The target was an HTH cro/C1-type domain-containing protein from Bacillota.

Target sequence: MNQTFGAFVRQKRMALGISLRGLAARLGLSPVYMSIIETDRKPAPAKEHLDRLAEELHLSKEERELFLDLAAASQKMKVPADLPEYIMERDIVRAALRTAKEVDATDEEWQEFIDRITKRTSKNRRDGP

Starting binder: SKDLEEKRRLVKKYGKEIRRRAKKHPKVKKDVFMAVEILENLAELYTVQEVKDLLEYMMKLVQ

Folding the sequences together gives this model.
Amino acid sequence: MNQTFGAFVRQKRMALGISLRGLAARLGLSPVYMSIIETDRKPAPAKEHLDRLAEELHLSKEERELFLDLAAASQKMKVPADLPEYIMERDIVRAALRTAKEVDATDEEWQEFIDRITKRTSKNRRDGP
Amino acid sequence: SKDLEEKRRLVKKYGKEIRRRAKKHPKVKKDVFMAVEILENLAELYTVQEVKDLLEYMMKLVQ
Repeated sequence: MNQTFGAFVRQKRMALGISLRGLAARLGLSPVYMSIIETDRKPAPAKEHLDRLAEELHLSKEERELFLDLAAASQKMKVPADLPEYIMERDIVRAALRTAKEVDATDEEWQEFIDRITKRTSKNRRDGP
Repeated sequence: SKDLEEKRRLVKKYGKEIRRRAKKHPKVKKDVFMAVEILENLAELYTVQEVKDLLEYMMKLVQ
């Protein structure tokens, strides 16, 4: 990634025509804190504020994913905020991640997995009960 | 530009006093010092009104 979390937030805010004070007010945060975040002087905020920020910035699904990746990167390689609960609830997901790490799974192998899951969903393999 | 010069003038005018008062407000001191530094070095990121708003907010915090 060649963009920071703070820069992403500021650019989206400006594109919407929202002032620094206006965004801070919508989030219940101080404009001092927002200026610090937008200039990368502190790591991205915790999940609760991240979720509210994504809503106030009207992020698409793809933009939200990038936003959460940038937030995690600012937090010393923390897992993006939408993933920890999913990972911790599912023993099989943790096993898959550990296996992929151990064998150094390639990007192509991961893409094949993504494609398989996406194709199954698109073809309505999940017949309702 | 004229806007950048005005922003820098405002930050110079109020920044020293804000820092001085912030020393007596330990809960906000670090963030206030960071925000004044941001305005001193990155004023072009903000409108004149945003600079004014931020300076006024900080003066209120440290009064």

Every structure and change in binding described here was computed, not measured.

## Variant 1

The model placed the binder substitutions Met34Ala/Glu50Gly/Leu61Phe far below the starting design. Met34 had packed against the target's Ile36 and Lys42, while Leu61 only grazed Val32. Glu50 had formed a salt bridge with the target's Arg13 and a hydrogen bond to the backbone of Leu20. No reliable complex emerged, perhaps because both packing and charge pairing were removed.

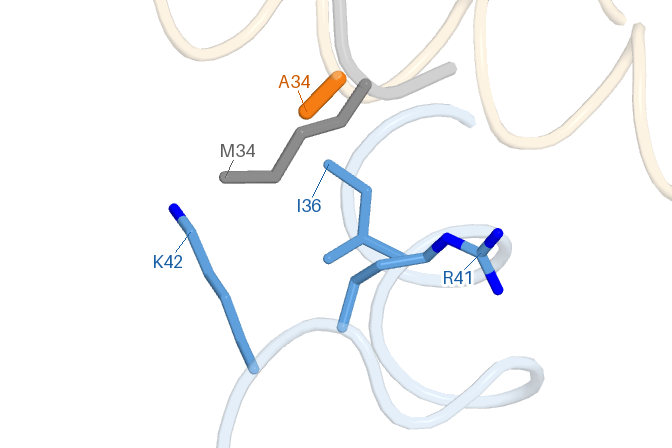
Met34Ala laid onto the earlier design's pose, with the old side chain gray, the new one orange and the target's Ile36, Arg41 and Lys42 blue. Each close-up shows one of several predicted models, with close polar atoms joined by dashes; only those that persist from model to model count as bonds in the text.

## Variant 2

Lys29Glu matched the starting design in predicted binding. Neither side chain at this position in the binder's second helix made lasting contact with the target, which probably explains why reversing the charge mattered so little.

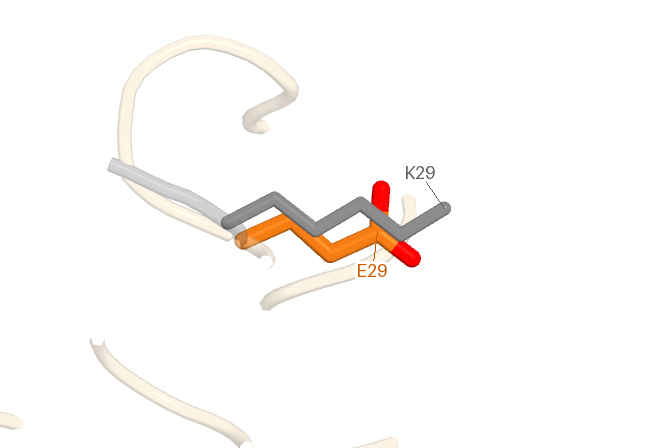
Lys29Glu, with no target residue close enough to draw.

## Variant 3

Glu50Val/Asp53Asn/Leu61Gln was probably a much worse binder, and the model could not place it with confidence. Glu50 and Asp53, in the binder's third helix, had paired with the target's Arg13 and Arg21, respectively. Losing both negative charges seems a likelier cause than changing the peripheral Leu61, though the effects were not separated.

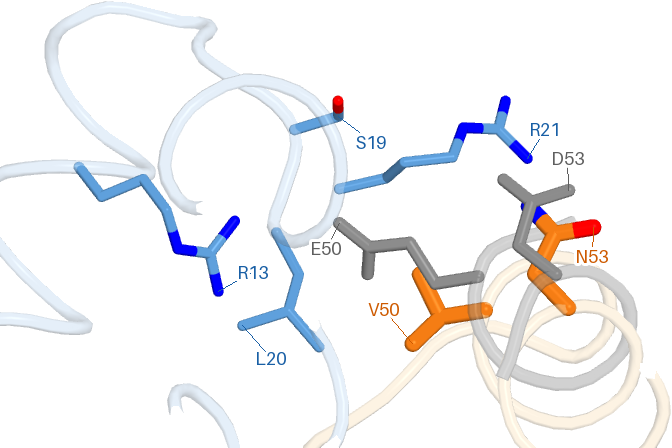
Glu50Val/Asp53Asn near the target's Arg13, Ser19, Leu20 and Arg21.

## Variant 4

Asp31Glu/Ala35Val/Glu50Asp greatly improved predicted binding and became the best design so far. Glu31 kept the packing on the target's Ile36 and the salt bridge with Lys42. Where Ala35 had only brushed the target's Val32 and Ser35, the larger valine packed against Val32 and Ile36. Asp50 preserved the bonds to Arg13 and the Leu20 backbone and also packed against Leu20. A closer fit at either site could have helped.

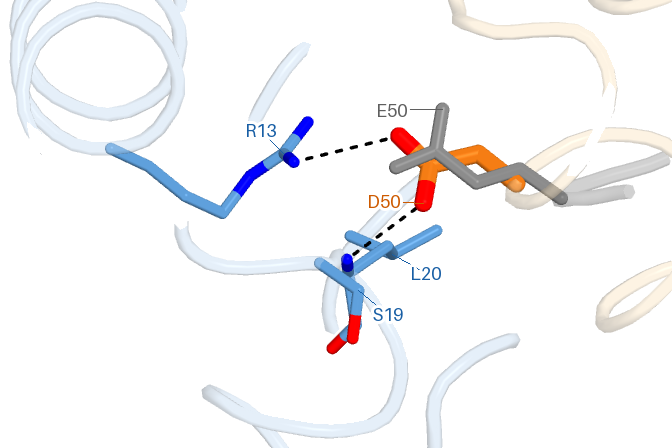
Glu50Asp beside the target's Arg13, Ser19 and Leu20.

## Variant 5

For Ala43Pro, the model expected binding to rise, and the substitution was carried forward. Neither residue made steady contact from this binder loop, but nearby Tyr46 gained a hydrogen bond to the target's Ser35. Proline restricts the backbone, so it may have helped by steadying the loop.

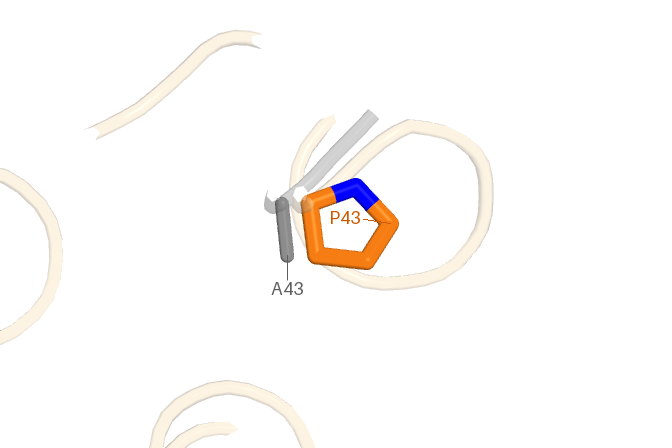
Ala43Pro, with no target residue within drawing range.

## Variant 6

According to the model, Glu31Asp probably left affinity unchanged, so Glu31 stayed. The restored aspartate still packed on the target's Ile36 and paired with Lys42. Either acid apparently had enough reach, suggesting that Asp31Glu had added little to variant 4.

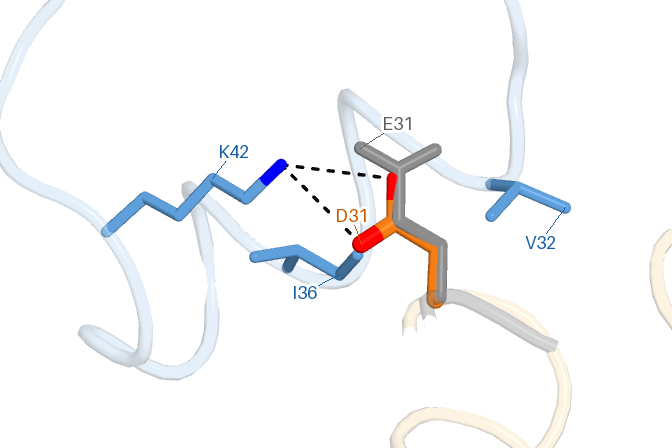
Glu31Asp near the target's Val32, Ile36 and Lys42.

## Variant 7

Val35Ala ranked below the best design so far in predicted binding. Valine's packing against the target's Val32 and Ile36 gave way to glancing contact with Val32 and Ser35. The binder's Ile38 picked up packing on Ile36, but Tyr46 lost its hydrogen bond. This reversal isolated a contribution from Val35, probably through covering a hydrophobic patch that alanine was too small to fill.

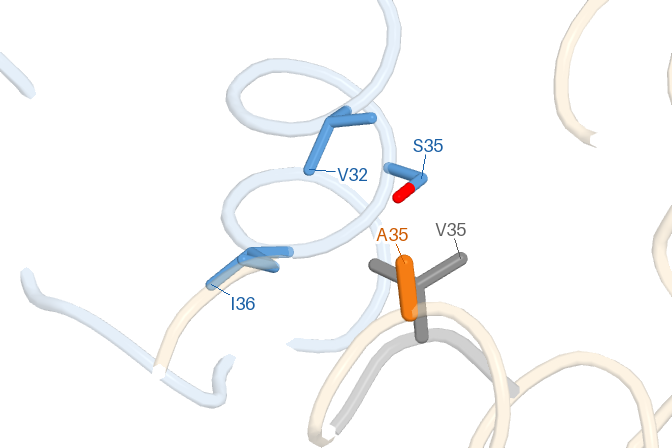
Val35Ala facing the target's Val32, Ser35 and Ile36.

## Variant 8

Leu42Met performed about as well in the model as the best design so far and was not adopted. Both side chains only skimmed the target's Arg41 from the binder's loop, so exchanging one hydrophobic residue for another probably changed little.

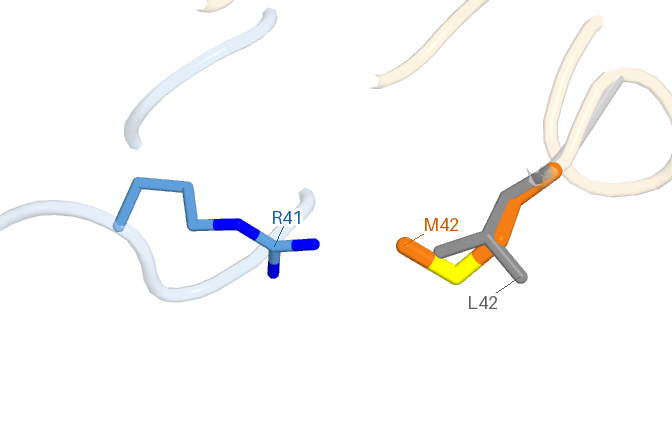
Leu42Met beside the target's Arg41.

## Variant 9

Leu45Thr/Asp50Pro/Glu56Ser looked like a much weaker binder in the prediction, with no dependable pose. In the best design so far, Leu45 packed on the target's Arg10, Asp50 engaged Arg13 and Leu20, and Glu56 formed a salt bridge with Arg21. The variant shortened a hydrophobic side chain, removed two acids and put proline in a helix, any of which could have hurt.

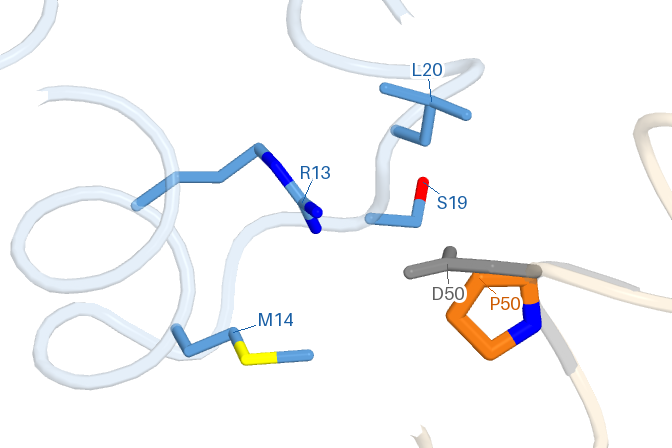
Asp50Pro laid onto the earlier design's pose, near the target's Arg13, Met14, Ser19 and Leu20.

## Variant 10

Leu54Tyr sharply reduced predicted binding and left no credible complex. From the binder's third helix, Leu54 had nestled among the target's Leu20, Pro31, Val32 and Ser35. That mostly hydrophobic site probably could not accommodate a larger, rigid ring with a polar tip.

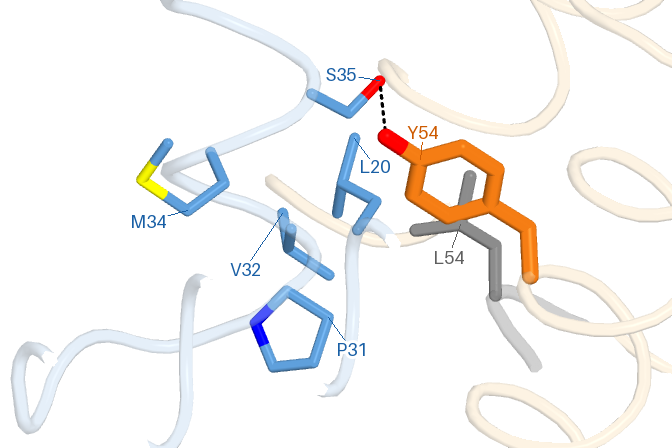
Leu54Tyr among the target's Leu20, Pro31, Val32, Met34 and Ser35.

## Variant 11

With Ile38Tyr/Asp53Tyr/Glu56Asp, binding was expected to fall steeply, and the binder's placement became uncertain. Ile38 had rested against the target's Thr39 and Arg41. Asp53 had met Arg21 through packing and a backbone hydrogen bond, while Glu56 supplied the salt bridge. The tyrosines may have crowded the interface, or the shorter Asp56 may have lacked reach.

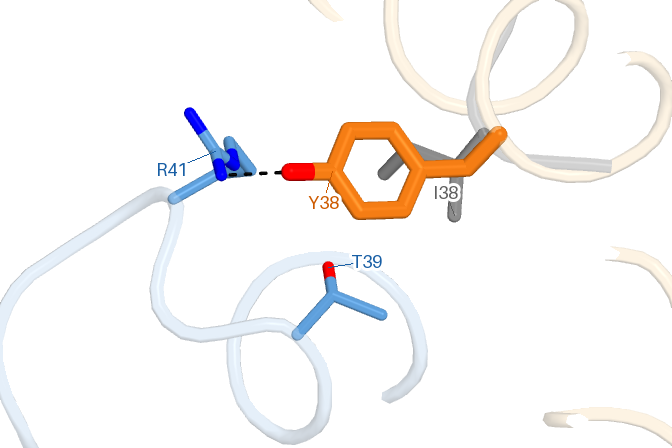
Ile38Tyr beside the target's Thr39 and Arg41.

## Variant 12

The model indicated that Asp50His lowered affinity substantially, and it found no convincing pose. Aspartate had both paired with the target's Arg13 and hydrogen-bonded to the Leu20 backbone. Histidine is bulkier and lacks the negative charge, and either difference could explain the result.

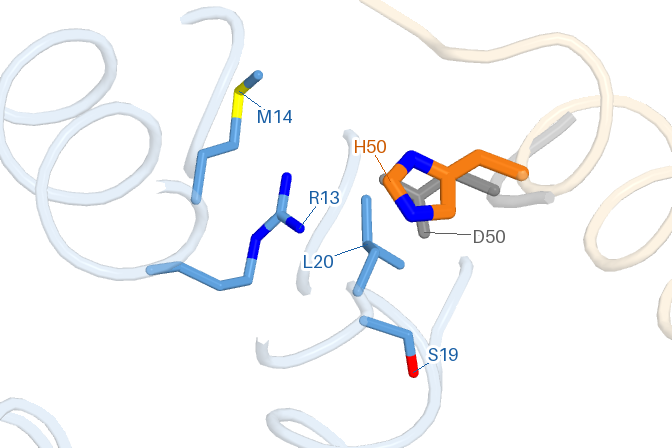
Asp50His near the target's Arg13, Met14, Ser19 and Leu20.

## Variant 13

Asp50Gln landed far below the best design so far in the predictions, again without a trustworthy complex. Glutamine can hydrogen-bond and is close in size to the glutamate that had occupied this site, but it cannot form a salt bridge with the target's Arg13. That pointed to negative charge as the likely requirement, consistent with every substitution tried here.

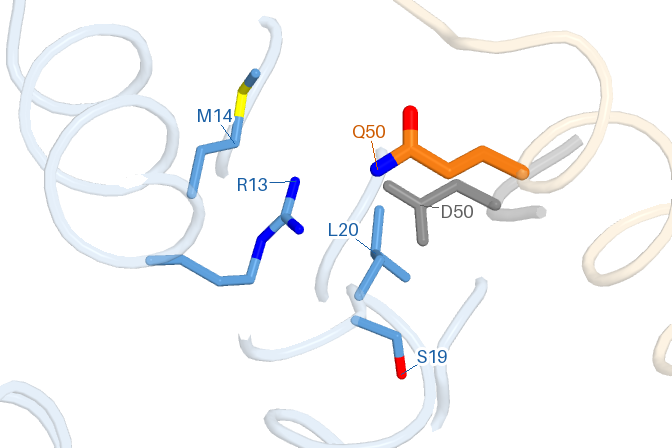
Asp50Gln near the target's Arg13, Met14, Ser19 and Leu20.

## Variant 14

Glu31Thr/Leu45Phe/Tyr57Gly badly underperformed the best design so far in the model and could not be positioned reliably. It removed the acid paired with the target's Lys42, enlarged the residue against Arg10, and stripped away the ring that covered Ser30, Pro31 and Val32. Glycine may also have loosened the binder's third helix, but no single cause could be picked out.

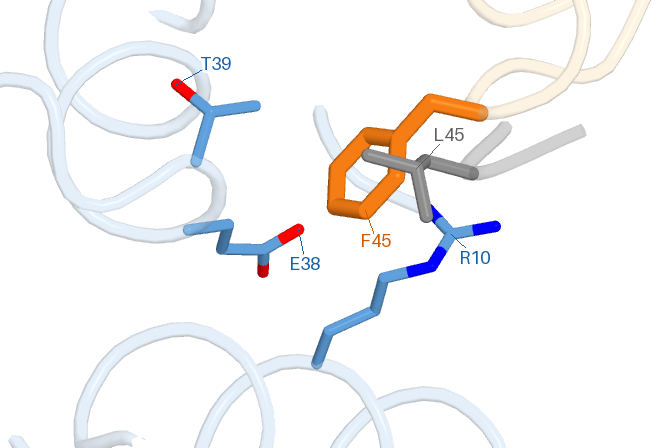
Leu45Phe near the target's Arg10, Glu38 and Thr39.

## Variant 15

Ile38Met/Pro43Val/Val51Leu was likely a far poorer binder, according to the model. Met38 kept isoleucine's contacts with the target's Thr39 and Arg41 and added Ser35, while the binder's Leu42 gained packing on Thr39. Positions 43 and 51 made no steady contact before or after.

Elsewhere, the binder's Glu31 and Glu56 lost their salt bridges to Lys42 and Arg21, and its Met34 stopped packing on Arg41. The substitutions may together have shifted the binder, costing more than the new packing returned.

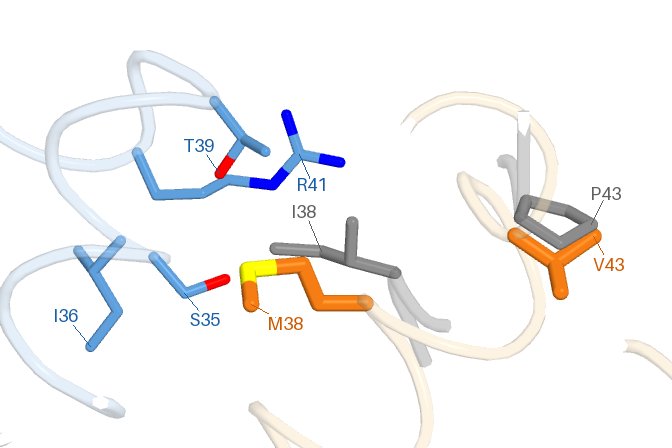
Ile38Met/Pro43Val with the target's Ser35, Ile36, Thr39 and Arg41.

## Variant 16

Asp53Ser cut predicted binding heavily. Aspartate had packed against the target's Arg21 and shared a backbone hydrogen bond with it, whereas serine hardly reached it. The smaller, neutral side chain probably gave up both close fit and electrostatic attraction, in keeping with the poor showing of the variants containing Asn53 or Tyr53.

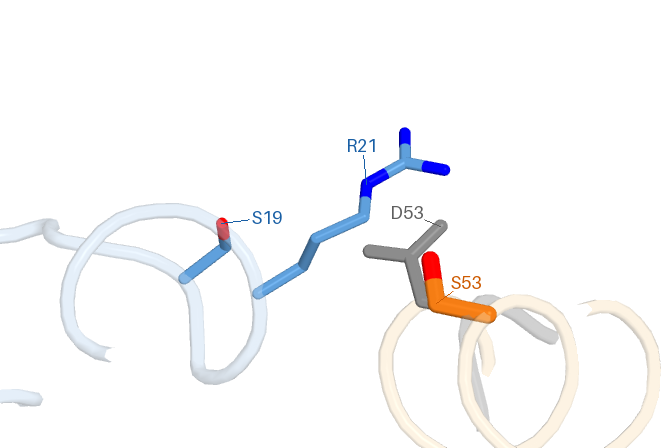
Asp53Ser near the target's Ser19 and Arg21.

## The final design

The best design overall was variant 5, carrying Asp31Glu/Ala35Val/Ala43Pro/Glu50Asp. It was predicted to bind far better than the starting design, with a confidently modelled interface.

Final binder: SKDLEEKRRLVKKYGKEIRRRAKKHPKVKKEVFMVVEILENLPELYTVQDVKDLLEYMMKLVQ

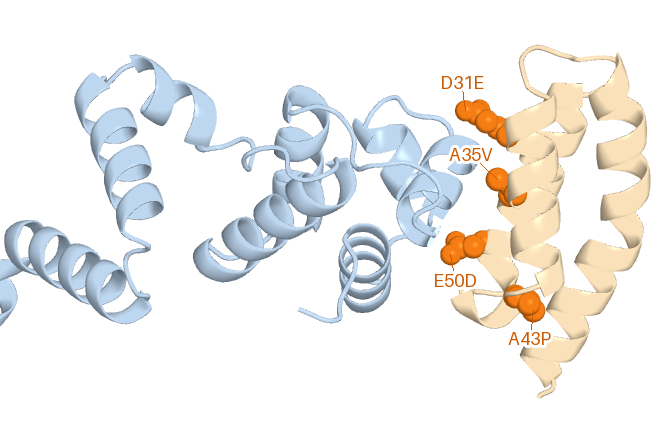
The whole final complex, with the target pale blue, the binder pale orange and side chains that differ from the start as orange spheres.

## What this target wants

The predictions favored acids facing the target's basic residues. The clearest cases were binder position 50, against Arg13 and the Leu20 backbone, and Asp53, against Arg21. Asp50 was in the best design, though its advantage over glutamate was never isolated. Glu56 also paired with Arg21, and either acid served at position 31 opposite Lys42.

They also favored well-fitted hydrophobic side chains: Val35 on the target's Val32 and Ile36, and Leu54 among Leu20, Pro31 and Val32. The binder's Met34, Ile38, Leu45, Tyr57 and Met58 extended the packing, although none was tested alone. In the loop, proline was preferred to alanine at position 43, and Tyr46 hydrogen-bonded to the target's Ser35.

Binder positions 29 and 42 tolerated the substitutions tried. The changes the predictions argued against most directly were removing the acid at 50 or 53, shrinking Val35 to alanine and enlarging Leu54 to tyrosine.